Our target was a bacterial 2Fe-2S ferredoxin-type domain-containing protein.

Target sequence: MTMVTFISADGENRLEVDAPAGAVLLEVAQAAGQPLEGTCEGQMACSTCHVIVDAADFDRLPRASEDEEDMLDLAAAATRTSRLACQIILSEQLDALTVRIPGEFNNMQGM

Starting nanobody, numbered sequentially rather than by an antibody scheme: QVQLVESGGGLVQAGGSLRLSCAASGFTSSNKYRHWYRQAPGKEREWVAAINPGGSLTHYADSVKGRFTISRDNAKNTVYLQMNSLKPEDTAVYYCNVLVYIGGYSYYAYWGQGTQVTVSA

The two are predicted to dock like this:
Amino acid sequence: MTMVTFISADGENRLEVDAPAGAVLLEVAQAAGQPLEGTCEGQMACSTCHVIVDAADFDRLPRASEDEEDMLDLAAAATRTSRLACQIILSEQLDALTVRIPGEFNNMQGM
Amino acid sequence: QVQLVESGGGLVQAGGSLRLSCAASGFTSSNKYRHWYRQAPGKEREWVAAINPGGSLTHYADSVKGRFTISRDNAKNTVYLQMNSLKPEDTAVYYCNVLVYIGGYSYYAYWGQGTQVTVSA
Repeated sequence: MTMVTFISADGENRLEVDAPAGAVLLEVAQAAGQPLEGTCEGQMACSTCHVIVDAADFDRLPRASEDEEDMLDLAAAATRTSRLACQIILSEQLDALTVRIPGEFNNMQGM
Repeated sequence: QVQLVESGGGLVQAGGSLRLSCAASGFTSSNKYRHWYRQAPGKEREWVAAINPGGSLTHYADSVKGRFTISRDNAKNTVYLQMNSLKPEDTAVYYCNVLVYIGGYSYYAYWGQGTQVTVSA
């Protein structure tokens, strides 16, 4: 069981959700009403599931694949602890995970 | 009245293959992630694989990666697990599920009754 905390872009809102091992972070986020896209496997969709992992939690996750890192390198807003939510599977060993949802420019579709 | 029904289990020798199916009814499965779990005797249930609604994103536990393939047919509300290169360690009851998150801290898992897979040396 992992307690996932979603923090809004401005830091003002915080939502805690329990999720079992095996849950995909993007699945959890969408079920909790977070503004992340549902299709992250395509070449164009990966940046729409971008989350910023809390620094204390970042090294506890399996390292991003080379493909994920390549996608993050193309995203100008990415930080050192950025990950793609579609690539994070909650493990049995992960008791908590805090992520921040990036601002509107990362989640807005063709405004 | 969500219902999930697994099938396709059986007895197979090490190195063999099986294909499991999980038919869903009572909900629209095409917009849900689908998961496989397994439980060996005397052990806790462990996650095996996941697939997103569109079928384009798949994930596997390290113990099965490269040997198992999850897929789905949304027209039939069915998810599959192709299991190749089976090992005795894969012996378990295999379950499919759908996770539904409820507000606050909680989730609800709908489980099938499971299908037994036995891999003999």

Everything said here about structures and binding comes from computational prediction, not measurement.

## Mutant 1: L57→E

Here L57→E lowered predicted binding. The nanobody's L57, in CDR2, had rested against target C86, and with glutamate there the complex could not be modelled reliably. A negative charge was probably a poor substitute for a hydrophobic contact, especially near the target's E41. The starting design remained our template.

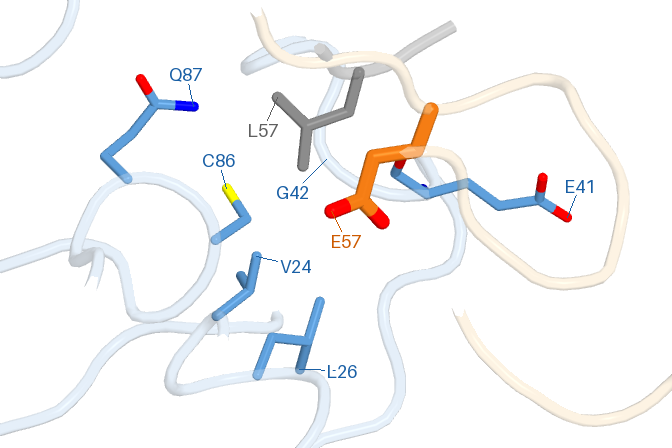
L57→E near target C86 and E41, with the old side chain in gray, the new one in orange and target residues in blue. Each close-up shows one of several predicted models, with close polar atoms joined by dashes; the text follows the consensus of the predictions, so the two can differ.

## Mutant 2: S56→G/Y107→M

For S56→G/Y107→M, the predicted strength of binding grew sharply. In CDR3, Y107 had lain across target M1, D18, A19 and P20. Methionine reached V17, A19, V28 and A31, between a strand and a helix, and formed a backbone hydrogen bond with D18. Binder L99 also gained contact with target E27, and binder Y101 with A32, while G56 in CDR2 only grazed the target's E41 loop.

A flexible, nonpolar chain plausibly suited that hydrophobic patch better than a ring, though the two mutations were not separated. This became the template.

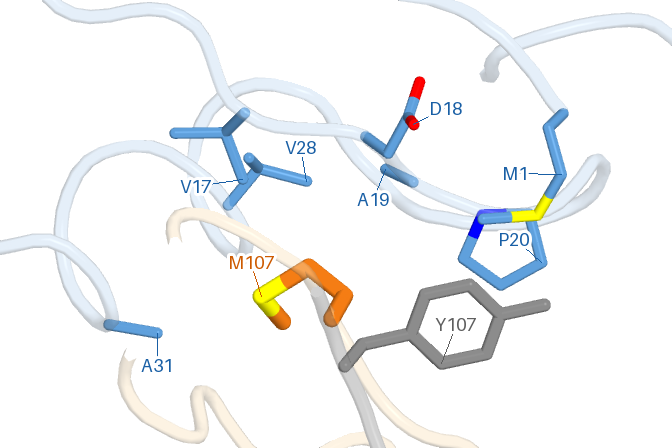
Y107→M with target M1, the V17 to P20 stretch, V28 and A31.

## Mutant 3: Y101→K/M107→R

Think of Y101→K/M107→R as a major downgrade to predicted binding. Binder Y101, also in CDR3, had covered target V17, A31 and A32, right beside M107. With both residues charged, no dependable binding mode emerged, presumably because this nonpolar surface could not compensate for burying them.

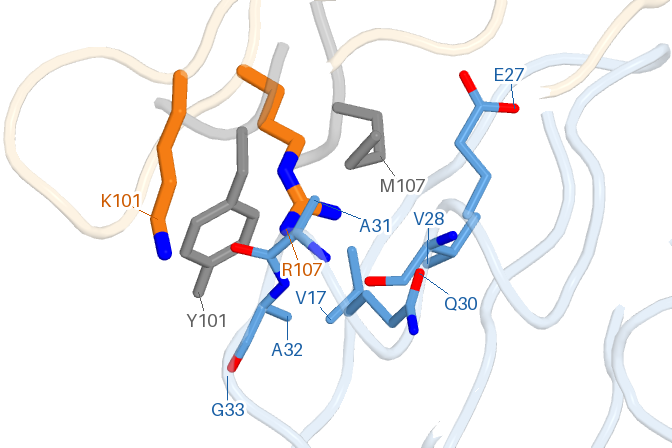
Y101→K/M107→R laid onto the template's pose, near target V17, V28, A31 and A32.

## Mutant 4: L57→T/L99→F

We annotated L57→T/L99→F as affinity-reducing in the predictions. Threonine gave up the hold that L57 had on target G42 and C86. In CDR3, phenylalanine kept L99's contacts with target P20 and A23 but missed E27. Either loss could have mattered, and we kept both leucines.

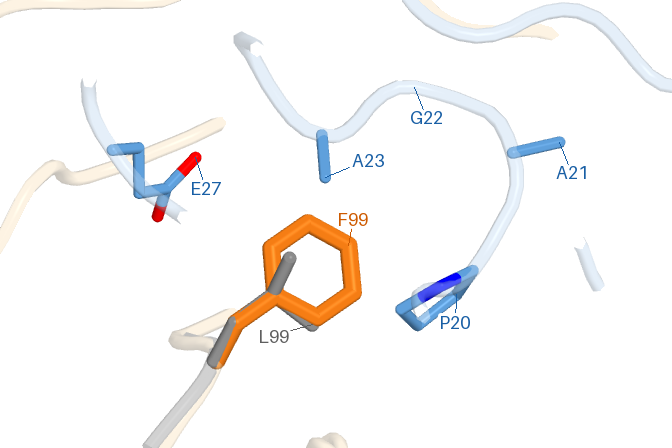
L99→F beside target P20, A23 and E27.

## Mutant 5: N52→L/G54→T

After N52→L/G54→T, predicted binding to the target was reduced. In CDR2, N52 had hydrogen-bonded to target E41, which a leucine side chain cannot do. T54 now leaned on E41, and binder Y33 gained a hydrogen bond to target Q30, but these apparently did not compensate. The template stayed as it was.

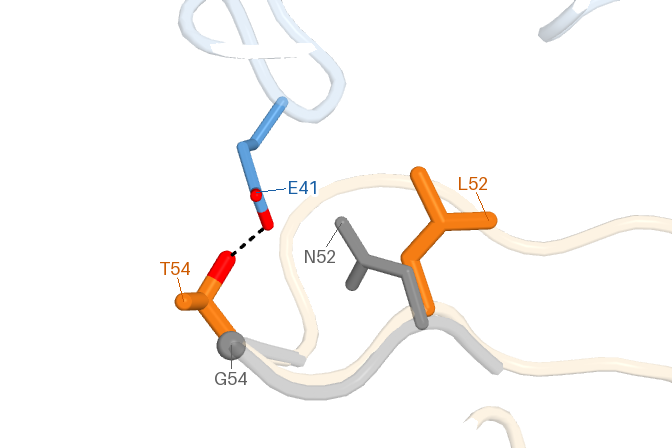
N52→L/G54→T next to target E41.

## Mutant 6: M107→R

Here M107→R lowered predicted binding drastically, and the model no longer placed the nanobody with confidence. This isolated one half of mutant 3: arginine at 107 was damaging by itself. The likely reason was a bulky, charged group where methionine had nestled among target V17, A19, V28 and A31.

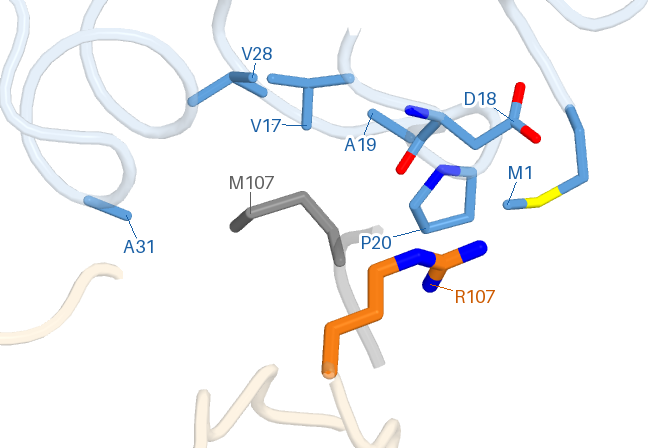
M107→R superimposed on the template's pose, near target V17, A19, V28 and A31.

## Mutant 7: L57→D/L99→Q

For L57→D/L99→Q, the predicted strength of binding shrank a great deal. Aspartate merely brushed target C86 and Q87, and glutamine kept P20 but lost A23 and E27. Binder H35 also lost its hydrogen bond to the backbone of target G22. Making both leucines polar seemed to loosen the interface, though we could not apportion the blame.

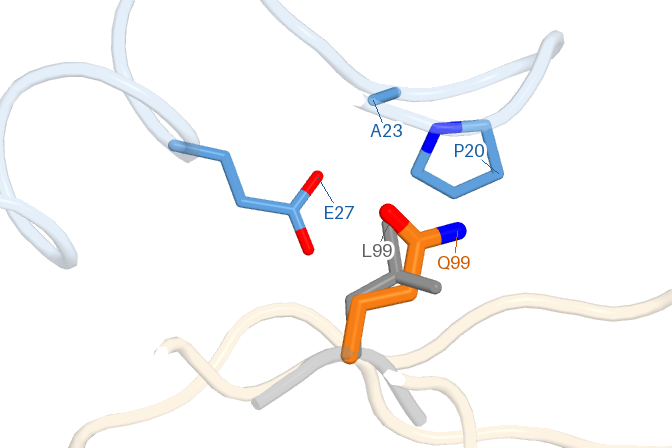
L99→Q with target P20, A23 and E27.

## Mutant 8: Y33→N

Think of Y33→N as a severe downgrade to modelled binding. Y33, in CDR1, had lain against target V24 and E27, at the start of a helix. With asparagine, the nanobody's placement became uncertain. A short, polar side chain probably could not replace the broad face of the ring.

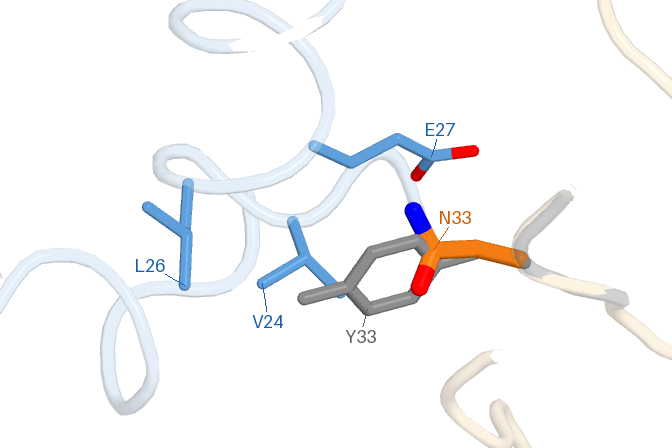
Y33→N laid onto the template's pose, beside target V24, L26 and E27.

## Mutant 9: Y33→T/A50→V

Our annotation for Y33→T/A50→V was strongly affinity-reducing, as predicted binding went. The ring at 33 was gone again, and A50 in CDR2, which had only skimmed target V24, was enlarged. No trustworthy complex resulted. That fitted a need for tyrosine but told us little about valine itself.

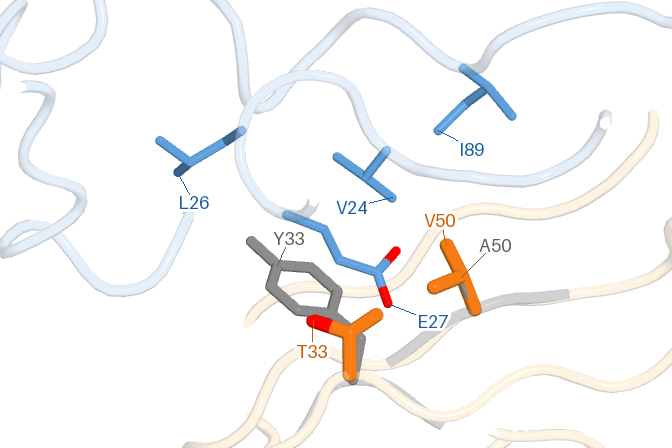
Y33→T/A50→V overlaid on the template's pose, with target V24, L26, E27 and I89.

## Mutant 10: Y33→M/G56→H

After Y33→M/G56→H, computed binding to the target was greatly reduced. Methionine offered target V24 and E27 a nonpolar chain in place of the ring, while histidine added bulk by the target's E41 loop. The pose was again unreliable, so we could not tell which mutation was responsible.

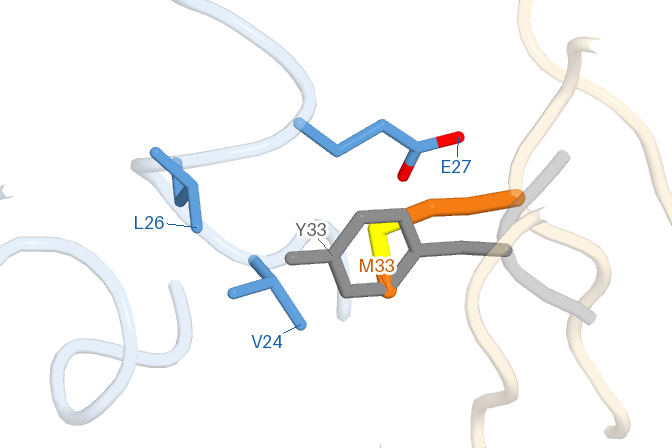
Y33→M near target V24, L26 and E27.

## Mutant 11: Y101→F/M107→Y

Here Y101→F/M107→Y lowered predicted binding substantially. The restored tyrosine returned to target M1 and the D18 to P20 stretch, without methionine's backbone hydrogen bond. F101 spread onto target A19, E27 and V28 but left A32. Elsewhere, binder H35 and Y105 lost hydrogen bonds to the target backbone, and L99 lost E27. This supported methionine's role in mutant 2, although the second mutation prevented a clean test.

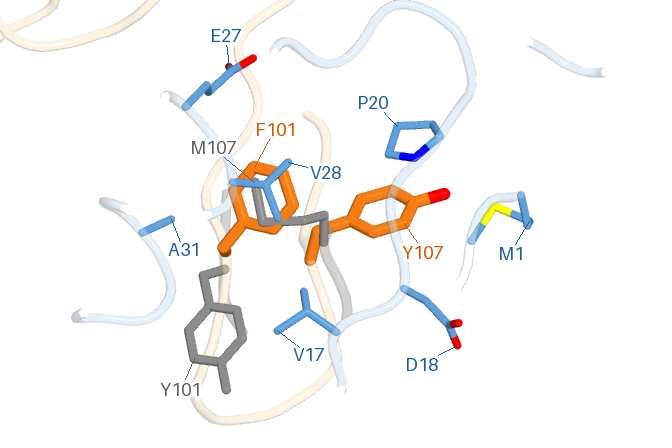
Y101→F/M107→Y with target M1, V17, D18, P20, E27, V28 and A31.

## Mutant 12: H35→V/M107→I

For H35→V/M107→I, the expected strength of binding shrank steeply, and no convincing pose was found. H35, in CDR1, had hydrogen-bonded to target E27 and the backbone of G22, and valine's side chain could do neither. Isoleucine kept position 107 hydrophobic, but its shorter, branched shape may have fitted poorly. Either change could have been enough.

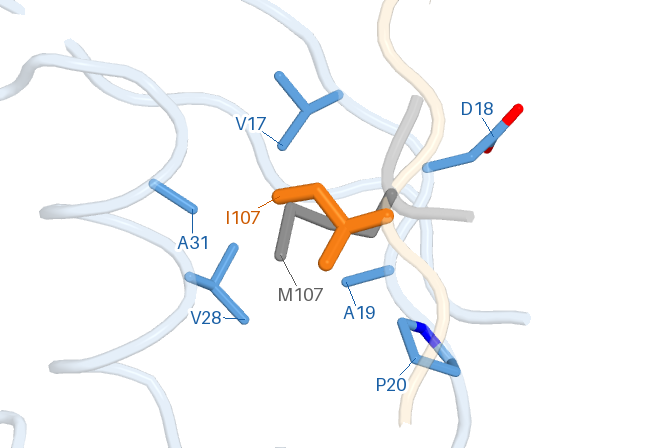
M107→I among target V17, A19, V28 and A31.

## Mutant 13: H59→Y/L99→Q

Think of H59→Y/L99→Q as a large downgrade to predicted binding. H59, in CDR2, had hydrogen-bonded to the backbone of target C86 while touching Q87 and I89. The mutant had no well-defined position on the target. A longer ring might have disrupted that bond, but L99→Q had also been part of mutant 7, so we could not single out the tyrosine.

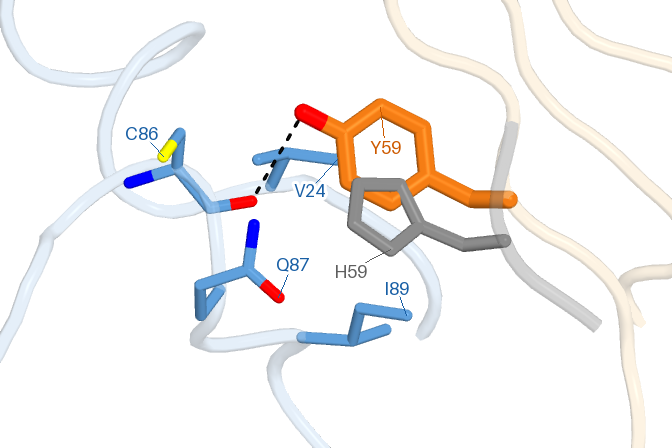
H59→Y near target V24, C86, Q87 and I89.

## Mutant 14: Y33→W/S106→D

We annotated Y33→W/S106→D as affinity-reducing, again by prediction. Tryptophan retained target V24 and E27 and added L26, suggesting that another aromatic could sit here. However, D106 in CDR3 put a negative charge close to target D18, and binder Y105 slipped off target L15. Repulsion was a plausible cause, though tryptophan might have contributed.

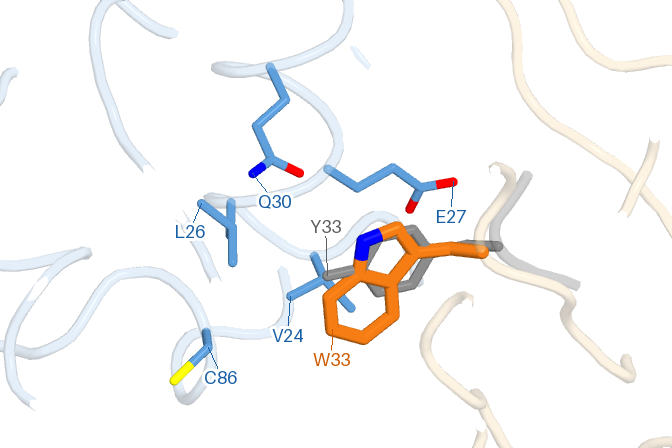
Y33→W with target V24, L26, E27 and Q30.

## Mutant 15: I102→R/S106→G

After I102→R/S106→G, predicted binding to the target was improved. The contacts did not explain it. Neither isoleucine nor arginine at 102 engaged the target consistently, and glycine, like serine, only grazed target V17 and D18. Binder Y105 even lost its contact with L15 and its backbone bond to D18. Positive charge facing an acidic target, or a more flexible CDR3, might have helped. We carried both mutations into the new template.

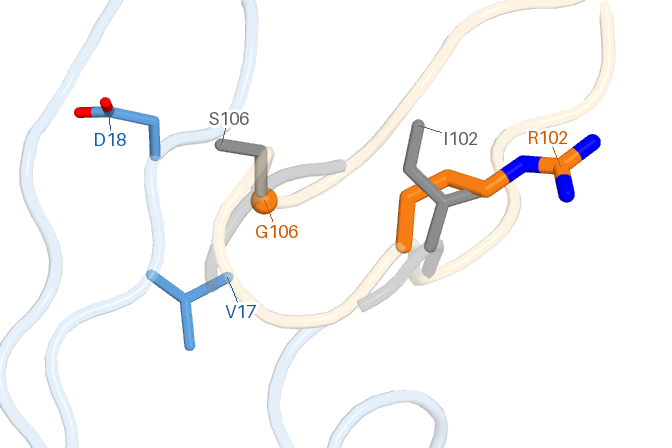
I102→R/S106→G with target V17 and D18.

## Mutant 16: H35→K/N52→H

Here H35→K/N52→H lowered modelled binding. Lysine formed a salt bridge with target E27 but gave up histidine's hydrogen bond to the G22 backbone. H52 found the backbone of target G38, while binder H59 lost contact with Q87. Even with attractive new interactions, the pair apparently fitted less well than the residues it replaced.

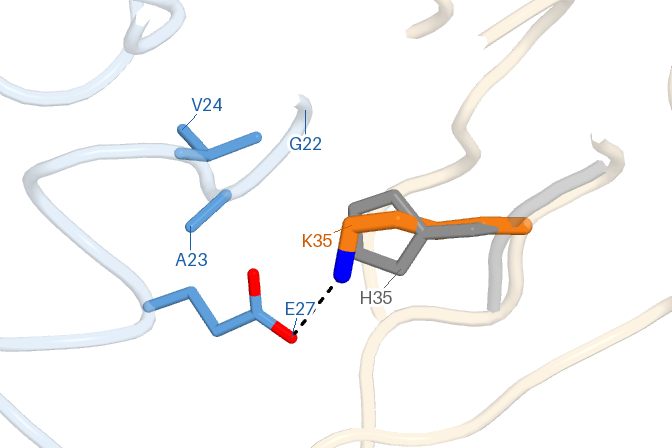
H35→K beside target G22, A23, V24 and E27.

## Mutant 17: L99→N

For L99→N, the predicted strength of binding shrank. Asparagine kept target P20 and hydrogen-bonded to E27, but lost A23. Binder A109 gained contact with P20, whereas H35 lost its bond to target G22, H59 lost Q87, and M107 lost V17. Together with the phenylalanine and glutamine mutants, this suggested that leucine's shape mattered as well as its nonpolar character.

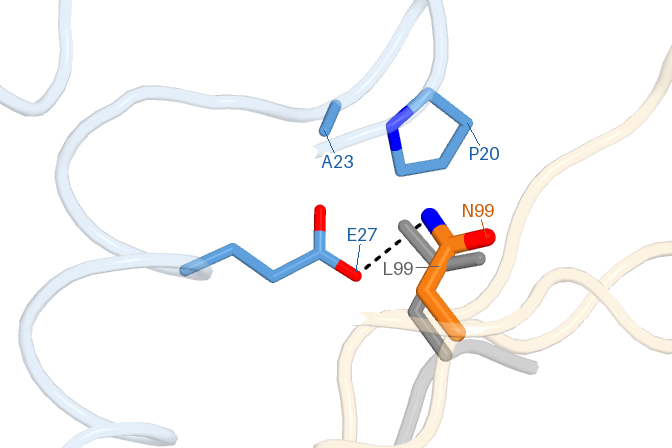
L99→N near target P20, A23 and E27.

## Mutant 18: Y33→M

Think of Y33→M, this time alone, as a steep downgrade to computed binding. Methionine still touched target V24 and E27, and the one listed casualty was binder L57's contact with C86. That hardly explained so large an effect. Perhaps a rigid ring braced this region in a way a flexible chain could not.

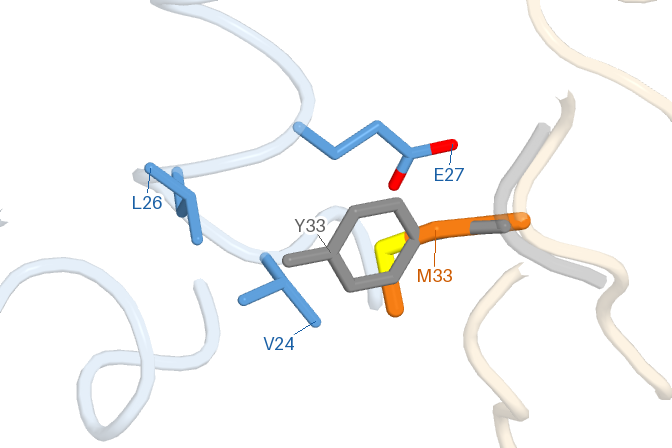
Y33→M with target V24, L26 and E27.

## Mutant 19: G56→R

Our annotation for G56→R was affinity-enhancing in the predictions. Glycine had barely reached target E41 and G42. Arginine lay against E41 and made a backbone hydrogen bond with Q43. Its length and positive charge plausibly suited this acidic loop, although no salt bridge was seen. We kept it.

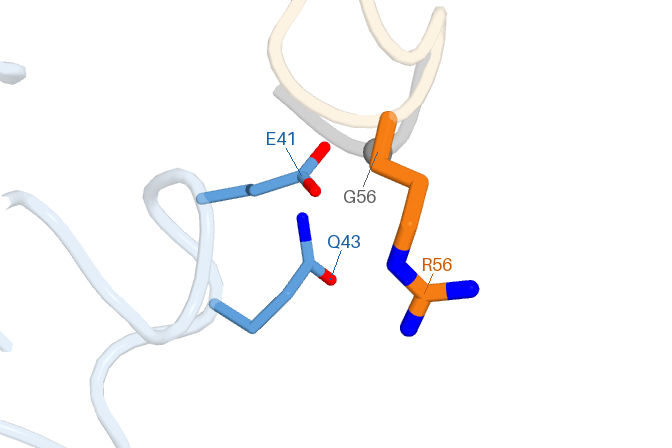
G56→R beside target E41 and Q43.

## What the target asked for

Mutant 19 was the best design overall, differing from the start by S56→R/I102→R/S106→G/Y107→M. Its interface was modelled with confidence, and its predicted binding was far better than the starting nanobody's.

Final sequence: QVQLVESGGGLVQAGGSLRLSCAASGFTSSNKYRHWYRQAPGKEREWVAAINPGGRLTHYADSVKGRFTISRDNAKNTVYLQMNSLKPEDTAVYYCNVLVYRGGYGMYAYWGQGTQVTVSA

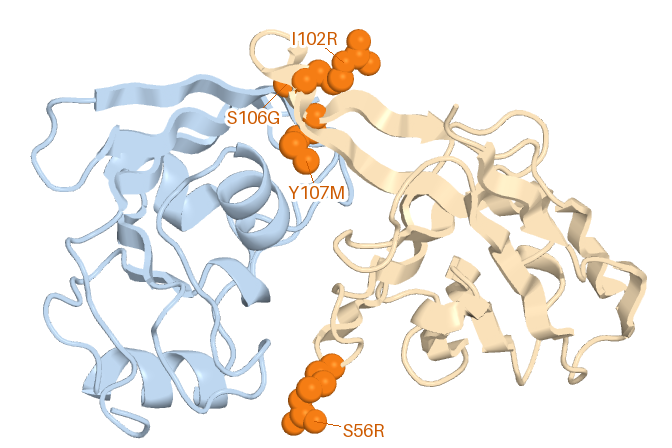
The final complex, with the target in pale blue, the binder in pale orange and side chains that differ from the start as orange spheres.

So what did the predictions favor? In CDR3, they favored nonpolar cover for the target's strand and helix: flexible M107 against V17, A19, V28 and A31, aromatic Y101 against V17, A31 and A32, and L99 against P20 and A23. In CDR1, they favored tyrosine at 33 over target V24 and E27, with H35 hydrogen-bonding to E27.

In CDR2, the preferred arrangement was leucine at 57 against target C86, H59 bonding to that residue's backbone, and polar N52 and positive R56 at target E41. Framework Y37 and W47, which were never varied, added a hydrogen bond to the target's A21 backbone and packing against G22 and I89.

The predictions argued against removing the ring at 33, putting arginine at 107, or making 57 or 99 polar. They also argued against an acidic residue at 57 and, less cleanly, at 106 near target D18. Positive charge was favored at the edge of the interface, while the hydrophobic contacts called for nonpolar side chains of the right shape.